Side-chain changes in a minibinder against a predicted kinase from Alphaproteobacteria

The starting design was a 71-residue minibinder that lay against a predicted alphaproteobacterial kinase through a short strand and two helices. All structures and binding effects were computed, not measured.

Target sequence: MSLEKPTLHLVCGKIAAGKSSLTSALGKQPHTVVVVEDYWLAHLFPGEQNSLADYVRNATRLRDAMSGHLIDLLRSGLSVVLDFPANTPVIRAWMRSLFEEVRCGHQLHYLDVPDEVCKSRLSRRNSDGTHEFTVSDDDFALFTKHFVPPAPEEGFDVVLHRAYPPITLSQLRQARAGRG

Starting binder: MSIKVKGYDQLTPEEQKFFQLFEELLAKARAADKSGKASEEEMAQISELVQMFMDQGEKIAEQNAERRKAQ

Computed backbone of the complex, before any changes:
């Protein structure tokens, strides 16, 4: 019995937009696998990240090596969730090449979450006042400036996600006070 | 150190190596941005990689928090 043709799932969104929760949920669908970055640069290229050019080259080699495997998974009838952020046109073009090669379906999940909500989630504290994971405001700004929302001319089948927790009155006052 | 992970000493050796590589990448990305020598395309590629590391780092921290609760 054939269920549906396999689907390649791409996920686009800023840090703390909820990408990991979404990829986990998608991976629970029947005949669906999640492909994560699983320390591959460190395992495949130990001691080979001495410059930014090395990181880019090695990441490119990894993606090239993965392409055949991803295509084989899709051709075997499995849907695939890429747990890599699809946040620029260049990475999305690579992902398009996979589902076009297979001639299978795709969905580009766009987590359209406002920066204020993403920042609020990153600043969220545990009950003891600590953070499980933080990055600096400067790093948030540096990487947010390179986020490119999917454009209609890219031709993806976009699934828009805007569900996020409501901002409390206290959080709203804090956010407005921080707007200069 | 721009990255903070609660319970770093409870991370596996592979998880610790991931965060070490991540800090090195961030330091290099900041230096390239400040110098202006990297092209906009190169910075976009580096930013995409950094965003992948940030997502993985957040996931590792959440997994570590769950492990600490179970102890």
């Amino acid at each position: 019995m054939s269920l549906e043709k396999p689907t390649l799932h791409l996920v686009c969104g800023k840090i703390a937009a909820g990408k990991s929760s979404l990829t986990s949920a998608l991976g629970k669908q029947p005949h669906t696998v999640v492909v994560v970055e699983d320390y591959w640069l460190a395992h495949l290229f130990p001691g080979e990240q001495n410059s930014l050019a090395d990181y880019v080259r090695n990441a490119t080699r990894l993606r090239d090596a993965m392409s055949g495997h991803l295509i084989d998974l899709l051709r075997s009838g499995l849907s695939v969730v890429l747990d890599f952020p699809a946040n620029t046109p260049v990475i999305r073009a690579w992902m398009r090449s996979l589902f076009e090669e297979v001639r299978c379906g795709h969905q580009l999940h766009y987590l359209d979450v406002p920066d204020e909500v993403c920042k609020s989630r990153l600043s969220r504290r545990n009950s003891d006042g600590t953070h499980e994971f933080t990055v600096s405001d400067d790093d948030f700004a540096l990487f947010t400036k390179h986020f490119v929302p999917p454009a209609p001319e890219e031709g993806f089948d976009v699934v828009l996600h805007r569900a996020y927790p409501p901002i409390t009155l206290s959080q709203l006052r804090q956010a407005r006070a921080g707007r200069g | 150190m721009s990255i903070k992970v609660k319970g770093y000493d409870q991370l596996t050796p592979e998880e610790q190596k991931f965060f070490q590589l991540f800090e090195e990448l961030l330091a290099k990305a900041r230096a390239a941005d400040k110098s202006g020598k990297a092209s906009e395309e190169e910075m976009a590629q580096i930013s995409e990689l950094v965003q992948m590391f940030m997502d993985q780092g957040e996931k590792i921290a959440e997994q570590n928090a769950e492990r600490r609760k179970a102890q």

The binder's strand paired with the target backbone around Glu132 to Thr134. Its first helix reached target Tyr55 and Asp139, while its second ran past Ile15, Pro85 and Phe143 and formed salt bridges with Lys19 and Asp83.

(1) Applied to the starting design, E48D with K59F was predicted to disfavor binding. In the second helix, the shorter Asp48 kept its contact with target Ile91 and added hydrogen bonds to Asn87 and Thr88. Phe59, however, lost the lysine's salt bridge to target Asp83 and found no steady partner, which may have outweighed those gains. Both changes were dropped.

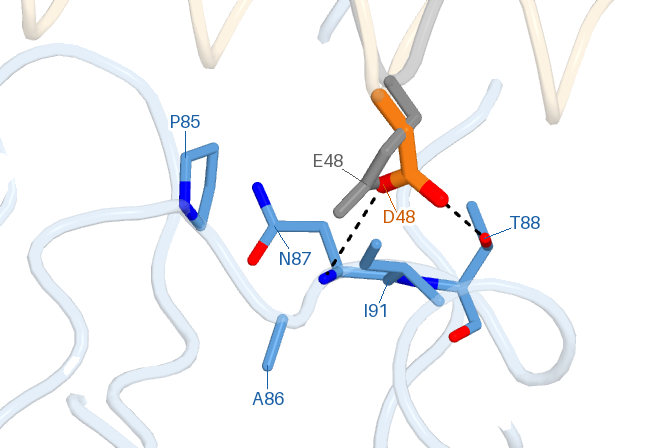
E48D near target Asn87, Thr88 and Ile91, with the old side chain gray, the new one orange and target residues blue. Only one of the repeated predictions is pictured each time, with dashes for its possible hydrogen bonds; the description keeps to bonds found in a majority of the models.

(2) Were the binder to take on K4E, the expected result would be little change in binding. Glu4 kept the strand's backbone hydrogen bond to target Thr134 and also leaned against that residue. Backbone pairing probably explained why charge reversal was tolerated. Lys4 stayed.

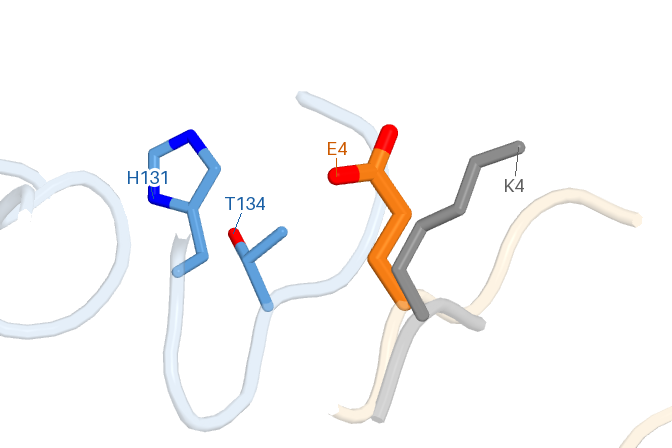
K4E beside target His131 and Thr134.

(3) The computed effect of E15A on binding was neutral. Glutamate and alanine alike only grazed target Tyr39 from the first helix, so shortening the side chain apparently cost little. The starting design remained the current lead.

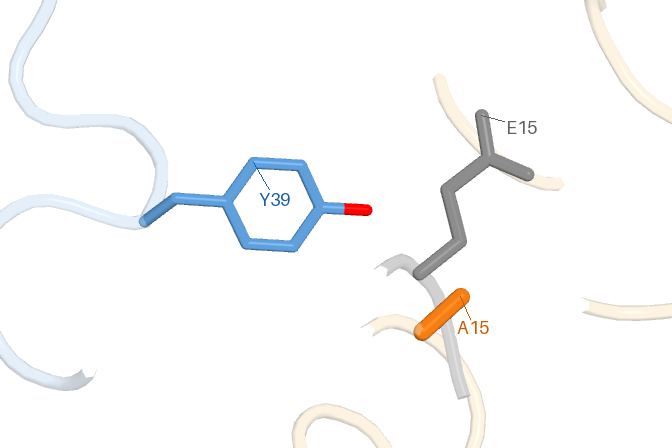
E15A beside target Tyr39.

(4) Applied to the current lead, L25R, D55V and G57H together were predicted to disfavor binding strongly. In the first helix, Arg25 abandoned target Tyr55 for a hydrogen bond to the Gln49 backbone. In the second, Val55 touched target Pro85 but forfeited the bridge to Lys19, and His57 added bulk against Ile15 and Phe133. The binder shifted, and no single change could be blamed. The mutant was discarded.

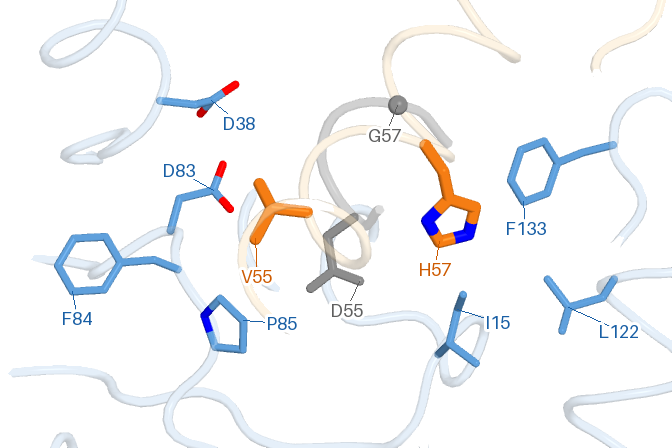
D55V and G57H among target Ile15, Asp83, Pro85 and Phe133.

(5) With Q51W, the modelled result was an improvement in binding. Gln51, in the second helix, had touched and hydrogen-bonded to target Asn87. Tryptophan gave up that bond but nestled among Ile15, Pro85, Asn87, Thr88, Phe143, His146 and Phe147. Its broad ring presumably filled a largely hydrophobic pocket that glutamine had left open. This mutant became the current lead.

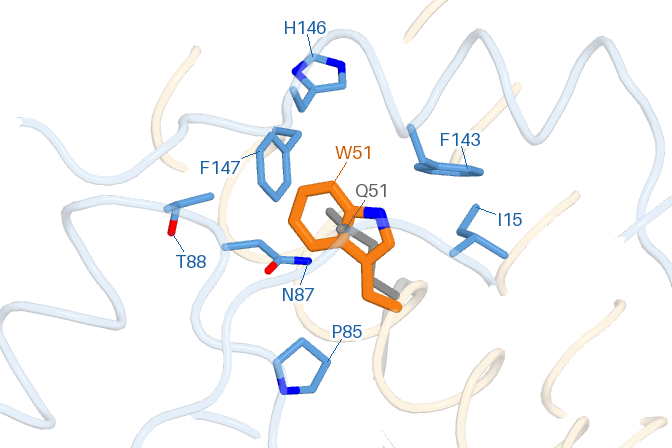
Q51W among target Ile15, Pro85, Asn87, Phe143, His146 and Phe147.

(6) The predicted effect of Q45R with E58Q was neutral. In the second helix, Arg45 kept target Val56, reached Val90 and hydrogen-bonded to Thr60, but brought its positive charge close to Arg63, perhaps cancelling the benefit. Gln58 rested on target Phe133 as glutamate had. Neither change was kept.

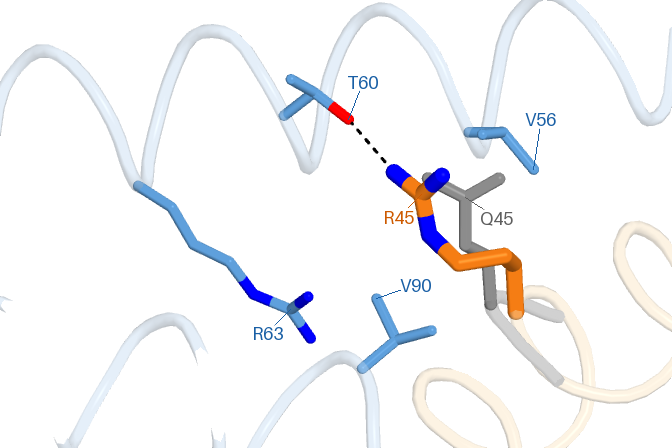
Q45R near target Val56, Thr60, Arg63 and Val90.

(7) Applied to the current lead, F22L was computed to be binding-neutral. The smaller leucine lost the first-helix phenylalanine's contact with target Phe133. Binder Met54 now touched that ring and may have compensated. Phe22 was retained.

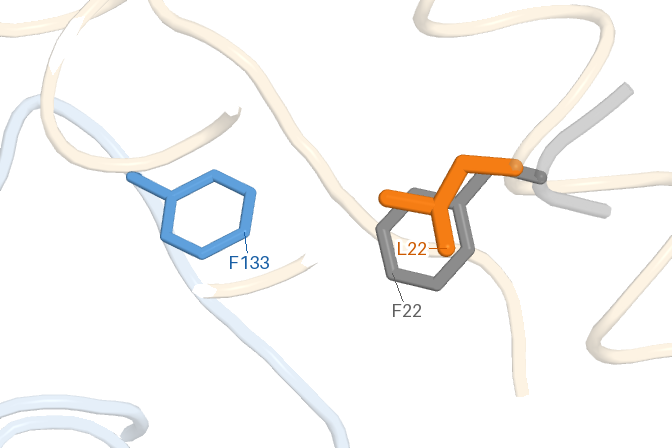
F22L near target Phe133.

(8) Were the binder to take on K28F and K59R, the predicted result would be a loss of binding. Lys28, in the first helix, had lain along target Asn50, Ser51 and Leu52, whereas phenylalanine made no lasting contact. Arg59 kept the bridge to target Asp83 and added Asp38. The binder shifted, and the rigid ring at position 28 seemed the likelier cause, though it was not tested alone. The current lead stood.

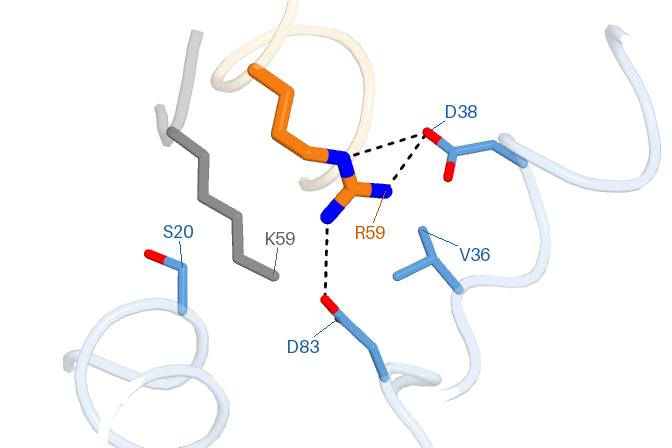
K59R near target Ser20, Asp38 and Asp83.

(9) The modelled effect of L25D on binding was detrimental. Leucine had rested on target Tyr55, while aspartate sat against Leu52, and binder Glu14 lost its hold on target Tyr39 and His43. Together with the earlier arginine mutant, this suggested that a charge was poorly suited to this nonpolar patch. Leu25 stayed.

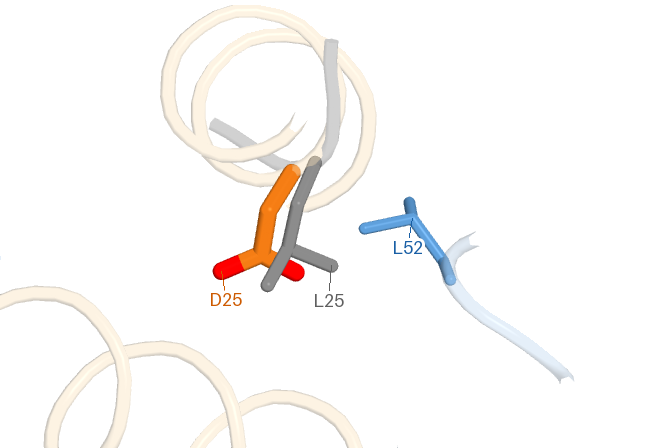
L25D beside target Leu52, with the old binder laid onto the new pose.

(10) Applied to the current lead, E24A with M54A was predicted to favor binding. Position 24, in the first helix, only brushed target Tyr55 before and after. In the second helix, Ala54 kept target Ile15 but lost the methionine's contact with Val135. The contacts did not explain the gain, although alanine generally stabilizes helices. Both changes were carried forward.

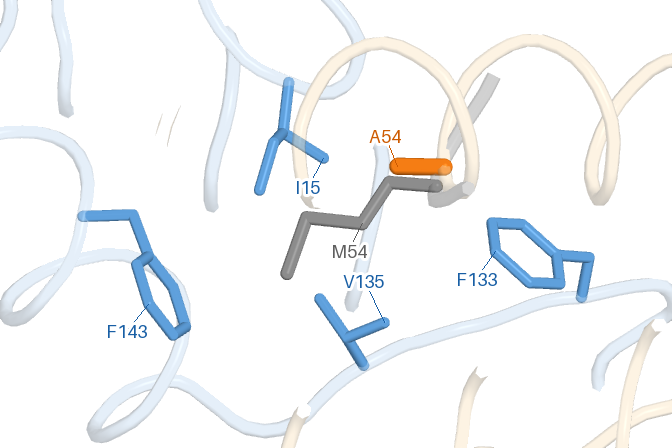
M54A near target Ile15, Phe133, Val135 and Phe143.

(11) With L49M and K59M, the expected result was a large loss of binding. In the second helix, Met49 traded target Tyr55 and Ala59 for Val56. Met59 touched target Asp38 but could not bridge to Asp83, and the binder moved. As with K59F, removing a positive charge from this acidic site was a plausible cause, though neither change was isolated. The mutant was set aside.

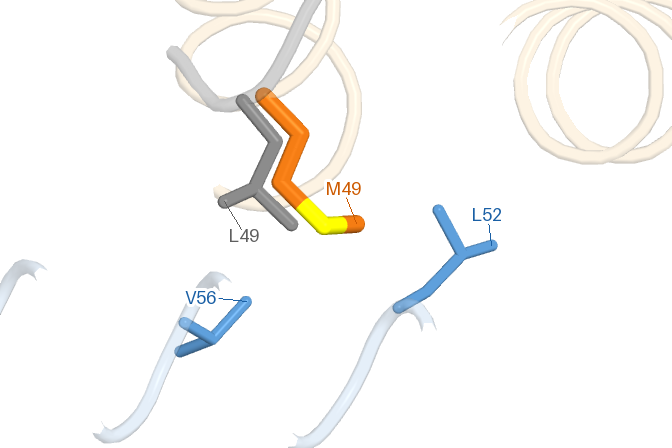
L49M near target Leu52 and Val56, with the old binder laid onto the new pose.

(12) The computed effect of A24E, W51Q and Q56M together was detrimental. Glu24 stayed at the fringe of the interface, and Met56, in the second helix, touched target Asp38 where glutamine had made only glancing contacts. Gln51 regained its hydrogen bond to target Asn87 but let go of Ile15, Pro85, His146 and Phe147. Given mutant 5, vacating that pocket probably accounted for much of the loss. The current lead was unchanged.

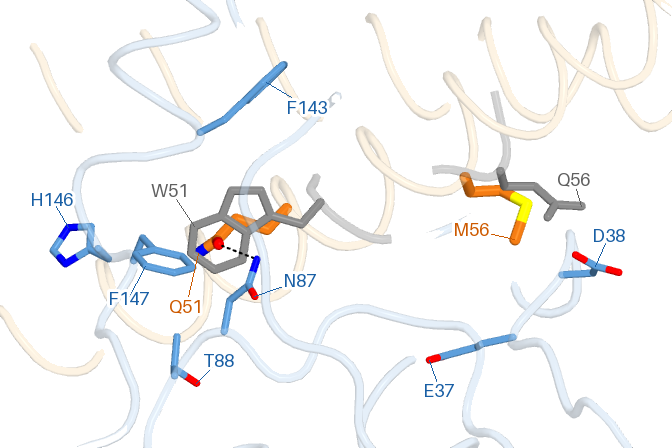
W51Q and Q56M with target Asp38, Asn87, Phe143, His146 and Phe147.

(13) Applied to the current lead, D9E, M43E and Q56M together were predicted to favor binding. Loop position 9 had no steady partner either way, and Glu43, in the second helix, largely withdrew from target His146. Met56 now lay against target Asp38 and Tyr55, whose ring could suit a flexible nonpolar side chain. Because Q56M had also appeared in the previous mutant and was never tested alone, its share was uncertain. This mutant became the current lead.

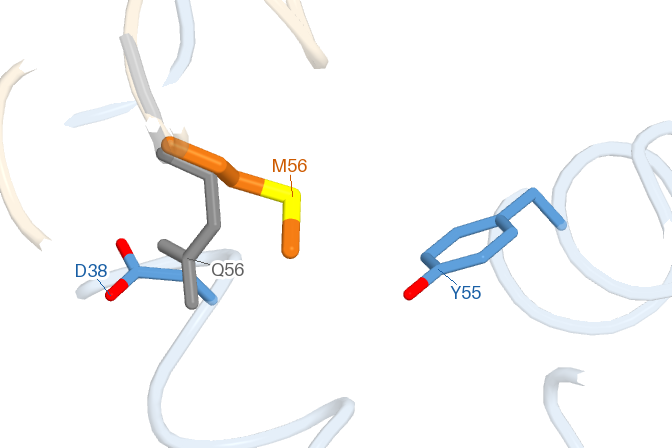
Q56M beside target Asp38 and Tyr55, with the old binder laid onto the new pose.

(14) Were the binder to take on K59R and E62N, the modelled result would be essentially unchanged binding. Arg59 preserved the bridges that lysine by now made to target Asp38 and Asp83, and added a hydrogen bond to Ser20. Further along the helix, Asn62 merely grazed target Glu132, where glutamate had lacked a steady partner. Either positive residue thus appeared acceptable at position 59. Neither change was adopted.

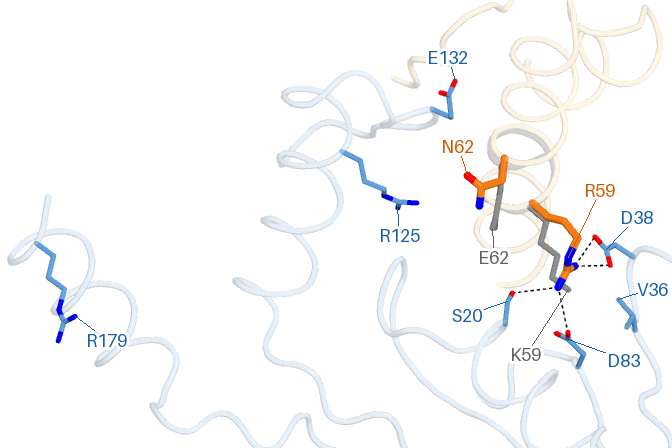
K59R and E62N near target Ser20, Asp38, Asp83 and Glu132.

(15) The predicted effect of W51F with E58M was neutral. Phe51 kept target Pro85, Asn87, Phe143, His146 and Phe147, but lost Lys14, Ile15 and a hydrogen bond to the His146 backbone. Met58 gave up a hydrogen bond to the target Ala16 backbone and lay against Ile15, Ala16 and Phe133. A smaller ring seemed sufficient, at least with methionine covering Ile15. The current lead was retained.

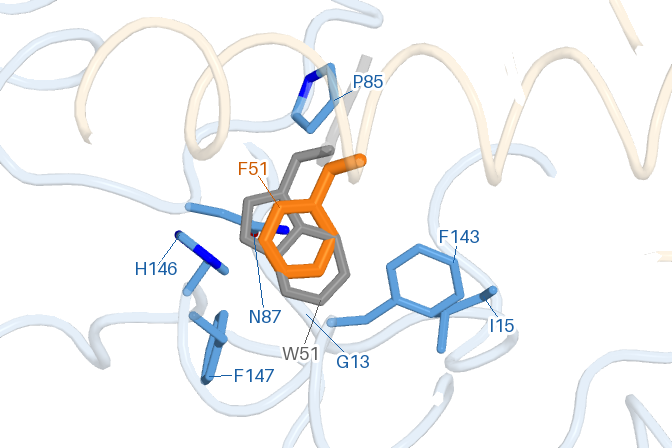
W51F among target Ile15, Pro85, Phe143, His146 and Phe147.

The best design was mutant 13, carrying D9E, E24A, M43E, Q51W, M54A and Q56M. It was predicted to bind far better than the starting design, with a confidently modelled interface.

Final binder: MSIKVKGYEQLTPEEQKFFQLFEALLAKARAADKSGKASEEEEAQISELVWMFADMGEKIAEQNAERRKAQ

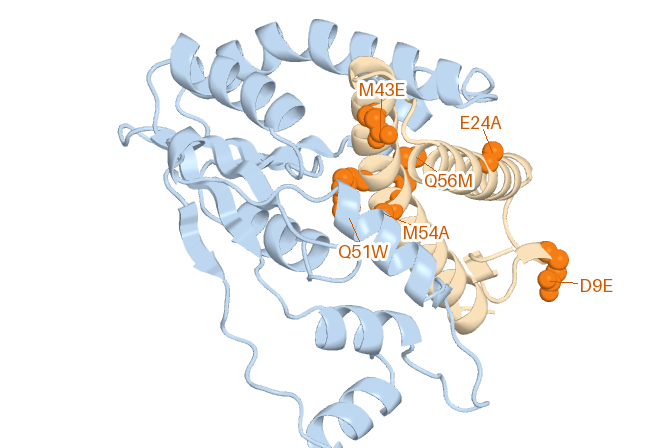
The final complex, with the target pale blue, the binder pale orange and side chains that differ from the start shown as orange spheres.

Overall, the predictions favored a large aromatic residue at binder position 51, in the pocket lined by target Pro85, Phe143, His146 and Phe147. They also favored lysine or arginine at position 59, facing target Asp38 and Asp83, and leucine at position 25, near target Leu52 and Tyr55. Ala54 against target Ile15 and Met56 against Tyr55 belonged to improved mutants, although only alongside other changes. The final design kept its strand pairing and the bridges from binder Asp55 to target Lys19 and from binder Arg30 to target Asp139, while positions 4 and 15 tolerated substitution. The predictions argued against glutamine at position 51, a charge at 25 and, less firmly because other changes accompanied them, a nonpolar residue at 59 or phenylalanine at 28.